Substitutions in a minibinder against 1,4-dihydroxy-2-naphthoyl-CoA hydrolase

A lysine projected from an exposed β-strand in the middle of the binding site, offering both a hydrocarbon stem and a charged tip. It belonged to the target, an Actinomycetes 1,4-dihydroxy-2-naphthoyl-CoA hydrolase, whose designed partner was an 89-residue minibinder. All structures and effects on binding described here were computed, not measured.

Target sequence: MGVFVSEVRPRWSDMDAYGHVNHANTVTLLEEARVDLLFNEAKLRGVIDLAQGVVIAKLSVEYHLPLFATGGAVRIAVSVREIRGAYFILDYTVHNGTKESDPVAVTATTTLAPYDLVNSKPRRITDSERDFLAAWHNGGNGGVLRA

Starting binder: GRKLIFLYENETEKSLTIAGGIFEVSDDEEDIEILNEIKEEVEEEIEGLEPSENTVKEIEEEEDIPEEYLEKVEEFRKKYPRIFRRFFR

Folding the sequences together gives this model.
Amino acid sequence: MGVFVSEVRPRWSDMDAYGHVNHANTVTLLEEARVDLLFNEAKLRGVIDLAQGVVIAKLSVEYHLPLFATGGAVRIAVSVREIRGAYFILDYTVHNGTKESDPVAVTATTTLAPYDLVNSKPRRITDSERDFLAAWHNGGNGGVLRA
Amino acid sequence: GRKLIFLYENETEKSLTIAGGIFEVSDDEEDIEILNEIKEEVEEEIEGLEPSENTVKEIEEEEDIPEEYLEKVEEFRKKYPRIFRRFFR
Repeated sequence: MGVFVSEVRPRWSDMDAYGHVNHANTVTLLEEARVDLLFNEAKLRGVIDLAQGVVIAKLSVEYHLPLFATGGAVRIAVSVREIRGAYFILDYTVHNGTKESDPVAVTATTTLAPYDLVNSKPRRITDSERDFLAAWHNGGNGGVLRA
Repeated sequence: GRKLIFLYENETEKSLTIAGGIFEVSDDEEDIEILNEIKEEVEEEIEGLEPSENTVKEIEEEEDIPEEYLEKVEEFRKKYPRIFRRFFR
């Protein structure tokens, strides 16, 4: 329950000479964390259809501090803000380091719609997918629906 | 099928917001409801944001897609190649 933590290792080519990860490559790290949750963790829990793909309907990123990842991984905490019939919303927190106490460099949200690859269109979230996503809801006052 | 196209993009030194896309739909009422649910949420999420000259309005049929929209989408794909590749297969 709560927050899914991914340790993401930027490629050396994703950093400049000082270990700085630029804005575009930071968005790539968000994708890696999202894949870790929606494909890898979901598969371990028997929820395999999210791995067919999701469509990003909205991405919002706030760059609070420069992100440096020289020689290591960064902690990306992912939680589910909201689950509806045709979409769900993820929150991300990217730390400058691997510890929860390391400074937060980037925060983000994505609005995601699951996809039907056979028919090349968005589809509704299944009951098992909803149950999986609900496990990562941040435990706020309103449950799995509403921010 | 039909296509719904909108794009909002706003980038500053400290933030990036991108919303929208191209969705193919049939005349199936359930498919239309699914797309409308996503569209309404995205419109709600961007409603209070600063206006952007990159906003492209809805096109309901397979008519000509405005050249400026196609150019913006291509520039976006070059800048953020992994956003669409993983999730549009």

In the starting model, binder K14, L16, I18 and G20 paired through their backbones with target Y63, V61, L59 and A57, along the strand bearing that lysine, K58. The binder's first helix ran past target Y87 and the basic K121–R124 segment, while its third helix lay against target V27, T28 and E31. Each mutant was made from the best design so far and compared with it. Substitutions always refer to the binder.

1. The mutant A19Y, I46E, R89Y ranked lower than the starting design. Binder Y19 still touched target K58, and Y89 reached target Y115 and L117. However, binder E46 gave up the isoleucine's contact with the lysine, and E45 lost its hydrogen bond to target T111. These central losses may have outweighed the peripheral gains.

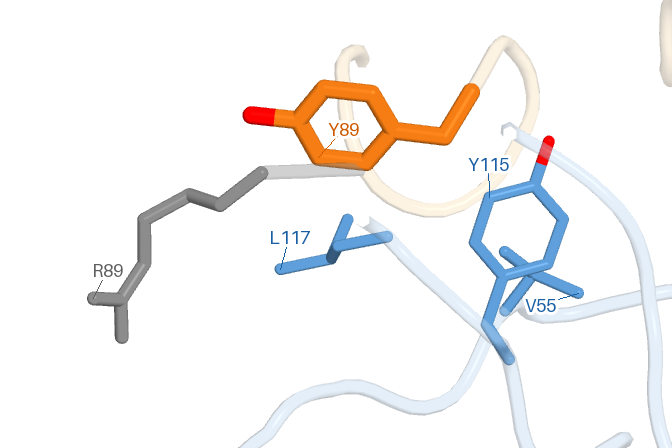
R89Y near target V55, Y115 and L117, with the old binder laid onto the new pose, the old side chain gray, the new one orange and target residues blue. Each close-up shows one of several predicted models, with close polar atoms joined by dashes; the text goes by what most predictions agree on, which may be fewer bonds.

2. E9I, E13P and K14N had a positive predicted effect and were carried forward. Their own contacts offered little explanation, since I9 stayed off the interface, P13 only grazed target H23, and N14 kept the backbone bond to target Y63. Proline may have stiffened the loop. Elsewhere, binder F23, R86 and F87 gained contact with target Y115, I56 and L59, respectively.

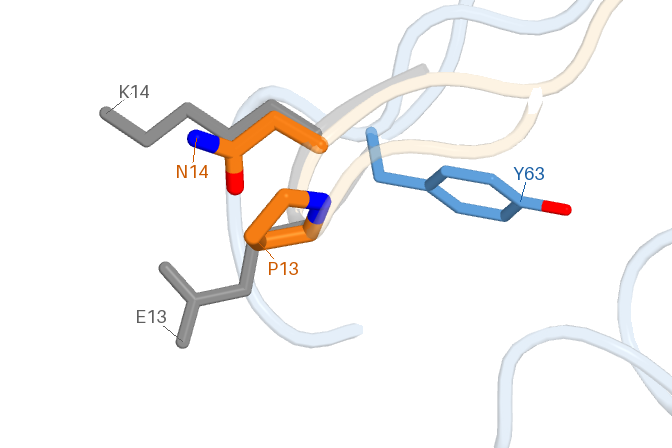
K14N and E13P beside target Y63.

3. With L16A, F23L and F87L, the design ranked worse. The backbone bond to target V61 survived at binder position 16, but L23 lost the phenylalanine's contact with target Y115, and L87 retained target I56 without reaching K58 or L59. The smaller side chains probably covered less nonpolar surface.

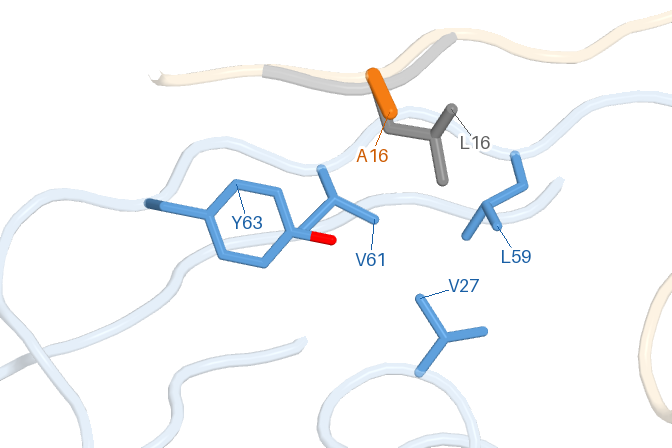
L16A with target V27, L59, V61 and Y63.

4. The predicted effect of E45I, K79A and F87A was strongly negative. Binder I45 still touched target K58 but could form neither the glutamate's salt bridge to it nor its hydrogen bond to target T111. Binder A87 met target V54 instead of I56, K58 and L59, while position 79 remained marginal. Either the lost polar bonds or the missing ring could have been responsible.

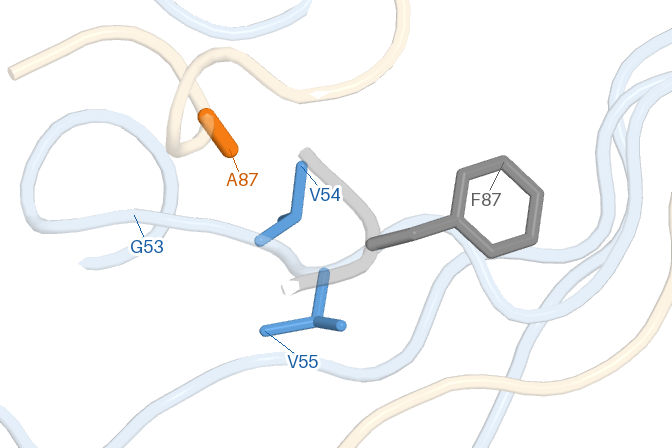
F87A near target G53, V54 and V55, with the old binder superposed on the new pose.

5. Combining I34V, E41F and R86L gave a mutant that ranked higher and became the best design so far. Binder E41 had hydrogen-bonded to target Y87 but sat near the like charge of target E82. Phenylalanine removed that repulsion and lay against target K58, Y87 and T111, plausibly a better setting for a ring. Binder V34 kept the isoleucine's partners, and L86 touched target E31 without the former salt bridge. Their separate contributions were not resolved.

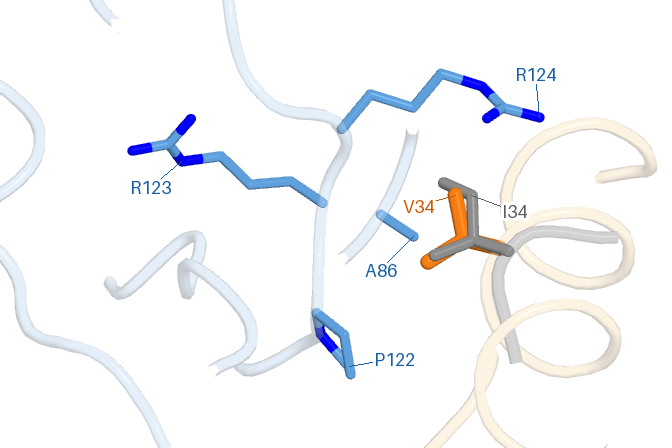
I34V beside target A86, P122, R123 and R124.

6. The mutant carrying T17W, I38E and I83M ranked far lower. Binder I38 had rested on target P122, whereas glutamate found no lasting partner, suggesting that charge suited this nonpolar spot poorly. Binder F23 also came away from target V55 and P122. W17 exchanged a hydrogen bond to target S60 for packing against that serine and K58, and M83 preserved contact with target A24 and V27.

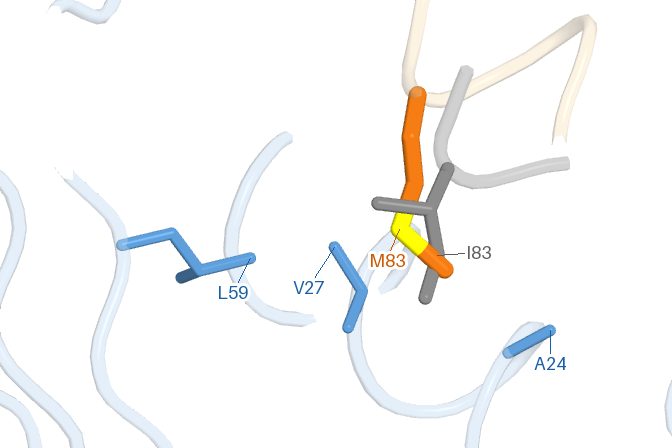
I83M with target A24, V27 and L59.

7. F6L, F41P and R82Y together had a large negative predicted effect. Binder L6 no longer reached target A57, and P41 lost target K58. Y82 gave up the arginine's salt bridge to target D14, hydrogen bond to N25 and contact with T28. Proline, which lacks a backbone amide hydrogen, may also have disturbed the first helix.

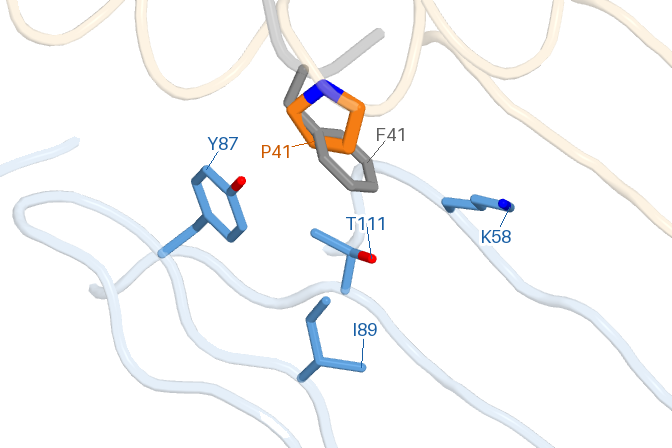
F41P among target K58, Y87, I89 and T111.

8. After V34I, F41Y and I83L, the design ranked lower. Binder Y41 added a hydrogen bond to target T111, I34 kept the valine's partners, and L83 traded target A24 for L59. Binder E30 also ceased to lie against target R124. These modest changes did not clearly explain the decline.

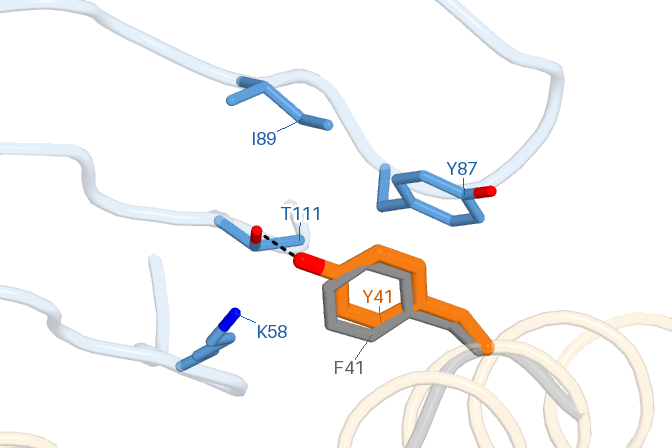
F41Y with target K58, Y87, I89 and T111.

9. The predicted effect was negative for I83Y, R85K and L86V. The bulkier Y83 left target A24 and V27 for the strand, bonding to the backbone of target I56 and A57. Binder positions 85 and 86 both lost target E31, which paired with binder R82 at the expense of target D14 and N25. The third helix thus appeared to have settled less favorably.

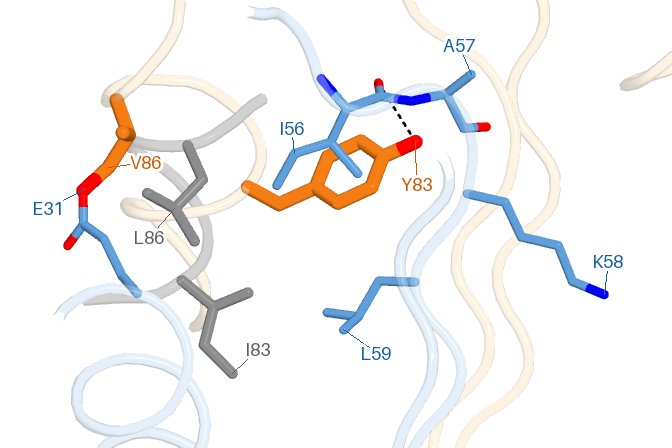
I83Y and L86V near target E31 and I56–L59, with the old binder superposed on the new pose.

10. Introducing N14Q, D31E and E37A made the design rank far worse. Binder E37 had hydrogen-bonded to the backbone of target G85 and A86 and formed a salt bridge with R124, none of which alanine could do. Binder position 31 lost its salt bridge to target K121 despite keeping its charge. Since Q14 preserved the backbone pairing, the acidic positions were the likelier cause.

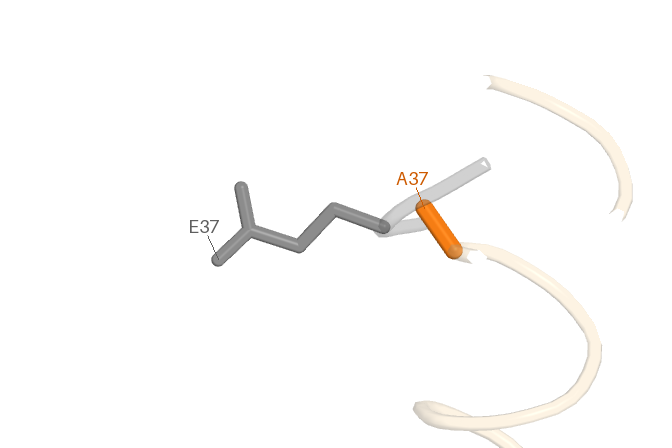
E37A, with the old binder superposed on the new pose and no target residue near enough to draw.

11. The mutant I18Q, F41L, R82N ranked much lower. Binder Q18 maintained the backbone bond to target L59, but L41 fell short of target K58, and N82 merely brushed target A24 and N25 in place of the arginine's polar bonds. Binder I83 and L86 lost target A24 and E31, respectively, suggesting looser contact along both interface helices.

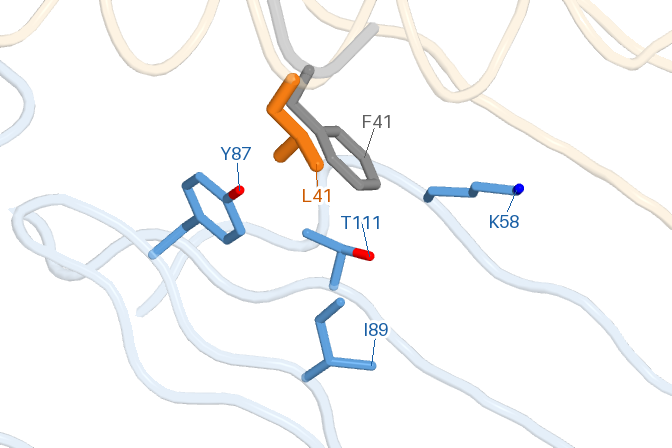
F41L among target K58, Y87, I89 and T111.

12. With E24S, D28E and F41Y, the mutant ranked better, and all three substitutions were kept. Binder Y41 retained the ring's contacts with target K58, Y87 and T111 and added a hydrogen bond to the threonine. S24 remained at the fringe and E28 off the interface. The hydroxyl was a plausible contributor, but F41Y had also appeared in the lower-ranking mutant 8, so the accompanying substitutions evidently mattered.

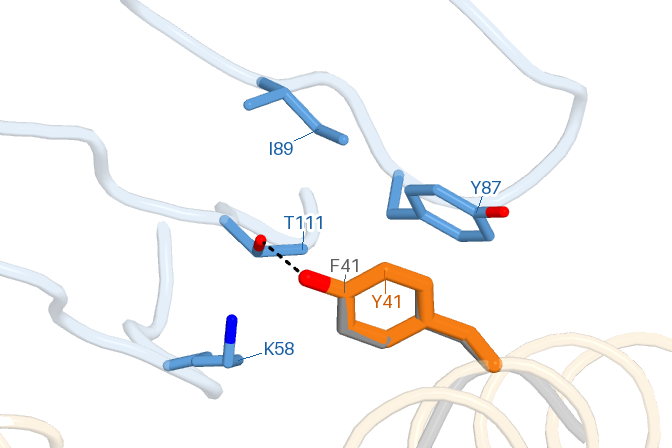
F41Y beside target K58, Y87, I89 and T111.

13. N14S, A19G and R82L left the ranking essentially unchanged and were not adopted. Binder S14 kept its backbone bond, G19 largely withdrew from target K58, and L82 replaced the arginine's polar bonds with packing against target A24 and N25. That packing, or a new hydrogen bond from binder T17 to target S60, may have compensated. Arginine was therefore apparently replaceable here.

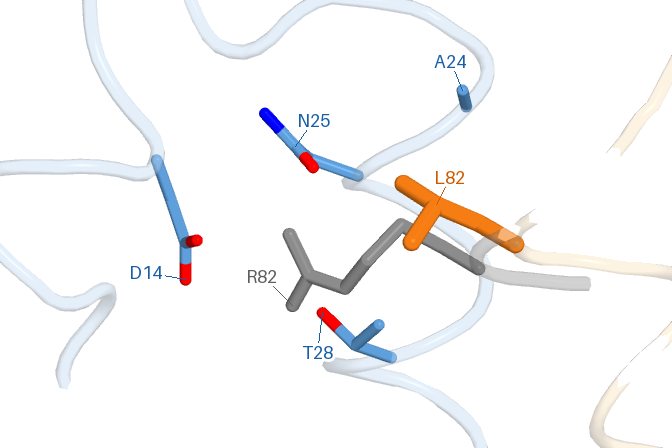
R82L near target D14, A24, N25 and T28.

14. For F23V, V34I and L86I, the predicted effect was negative. Binder F23 had spanned target V55, A57 and P122, whereas valine reached only the proline. Binder I86 made only glancing contact with target E31, and I34 kept the same partners. Reduced nonpolar coverage was a reasonable explanation, although V34I, shared with mutant 8, could not be excluded.

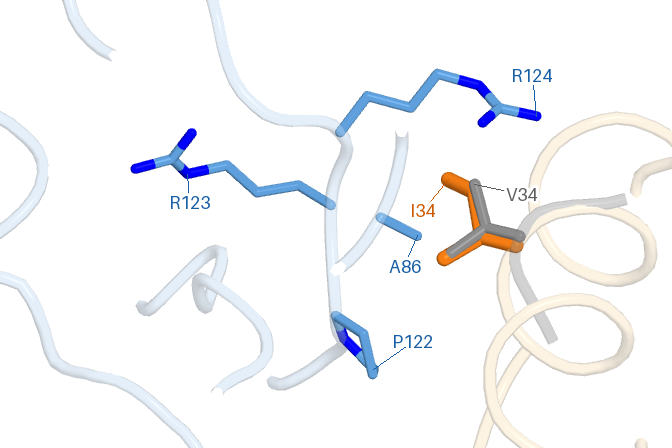
V34I with target A86, P122, R123 and R124.

15. The combination of F23W, E30D and V34R ranked worse. Binder W23 extended the ring's contacts to target A113, and D30 hardly engaged the target. Binder R34, however, lost target P122 and brought positive charge close to target K121 and R124, while I38 also left the proline. Repulsion and poorer packing probably outweighed any benefit of the larger ring.

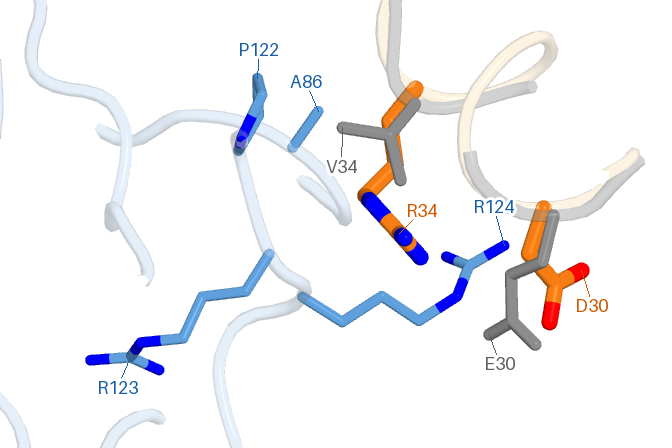
V34R and E30D near target A86, P122, R123 and R124.

16. N14Y, I18V and R82T had a strongly negative predicted effect. The replaced residues had supplied backbone bonds to target Y63 and L59 and polar bonds to target D14 and N25. The mutant could not be placed reliably on the target, so its contacts offered no explanation.

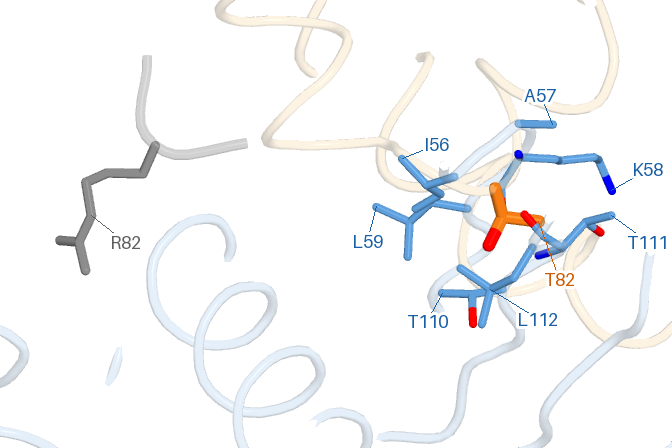
R82T, with the mutant laid onto the earlier design's pose and target I56–L59 and T110–L112 drawn.

17. The design bearing S24A, V25I and R82F ranked far lower. Binder I25 lost the valine's contact with target P122, and position 24 lost its already faint contacts. F82 touched target T28 without the arginine's polar bonds. Binder F6 and F23 also parted from target A57 and V55, respectively, hinting that the binder's sheet had shifted.

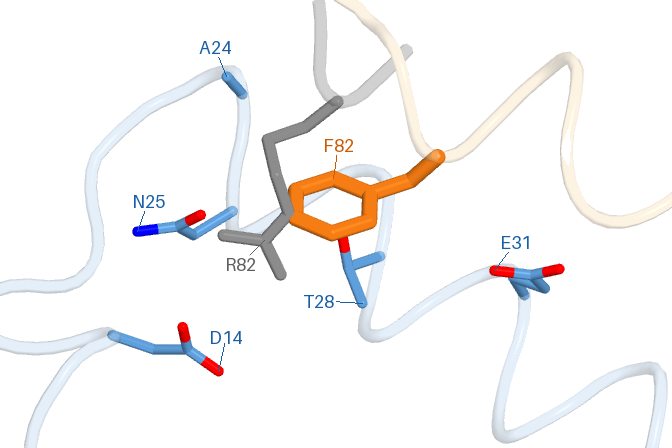
R82F with target D14, A24, N25, T28 and E31.

18. A large negative effect was predicted for D31K, Y41W and I83V. Charge reversal at binder position 31 removed the salt bridge to target K121, and W41 hydrogen-bonded to target Y87 instead of T111. V83 kept its partners, but binder E33 and I38 lost target R124 and P122, respectively. The first helix seemed to fit the basic segment less well.

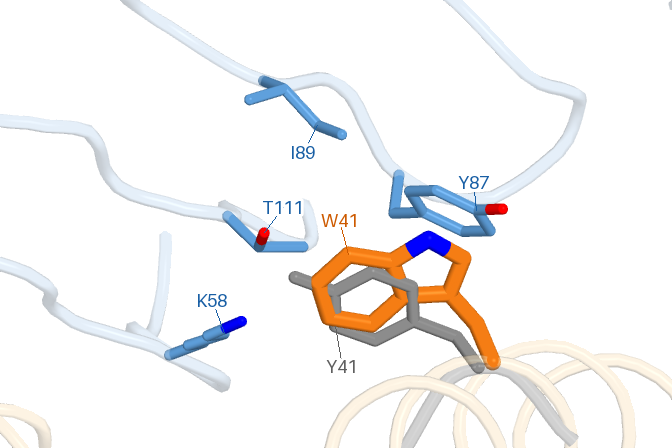
Y41W among target K58, Y87, I89 and T111.

19. The mutant G20W, I38E, I83V ranked far worse. Binder W20 kept the pairing with target A57 and added a bond to the I56 backbone, while V83 held its contacts. E38 scarcely reached target P122, echoing mutant 6, and binder F6, F23 and V25 lost target A57, V55 and P122, respectively. Either tryptophan's bulk or glutamate's charge could have disrupted this nonpolar cluster.

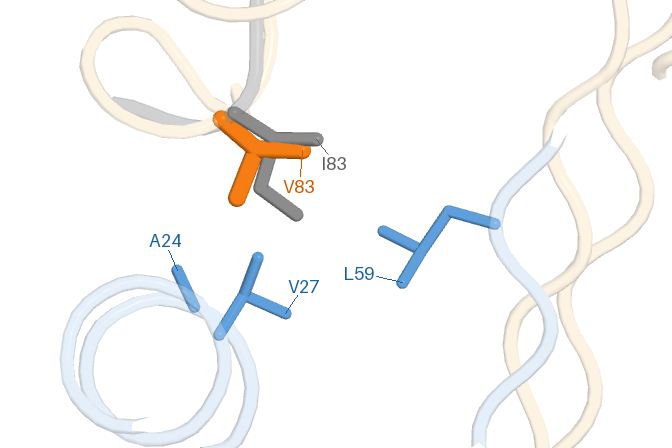
I83V beside target A24, V27 and L59.

The best design overall was mutant 12, which ranked far better than the start and had a confidently predicted interface. It carried E9I, E13P, K14N, E24S, D28E, I34V, E41Y and R86L.

Final binder: GRKLIFLYINETPNSLTIAGGIFSVSDEEEDIEVLNEIKEYVEEEIEGLEPSENTVKEIEEEEDIPEEYLEKVEEFRKKYPRIFRLFFR

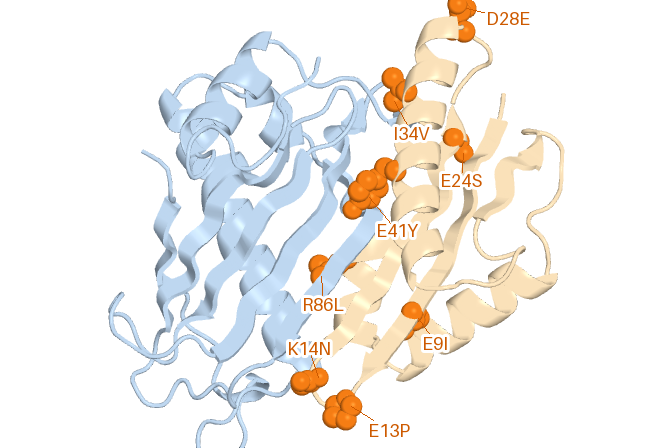
The final complex, with the target pale blue, the binder pale orange and side chains that differ from the start as orange spheres.

Because substitutions were always made in groups, the preferences of individual positions remained inferences. The predictions favored a binder that paired with the target's A57–Y63 strand through the backbone of positions 14, 16, 18 and 20. Beside this pairing, they favored a nonpolar cluster of binder F6, F23, V25, V34 and I38 over target V55, A57 and P122, with glycine retained at position 20. Binder position 41 did best with tyrosine or phenylalanine against target K58, Y87 and T111. Acidic binder residues complemented the target's positive charges, with D31 facing K121, E33 and E37 facing R124, and E45 facing K58. In the third helix, the favored arrangement was nonpolar I83, L86 and F87, with arginine at position 82, where leucine also appeared tolerable.

The predictions disfavored mutants that placed positive charge at binder positions 31 or 34, put glutamate at 38, removed the acids at 37 or 45, shrank the rings at 6, 23, 41 or 87, or introduced much bulkier residues at 20 or 83. New contacts were generally a poor exchange when the packing around target P122 or the neighboring salt bridges was lost.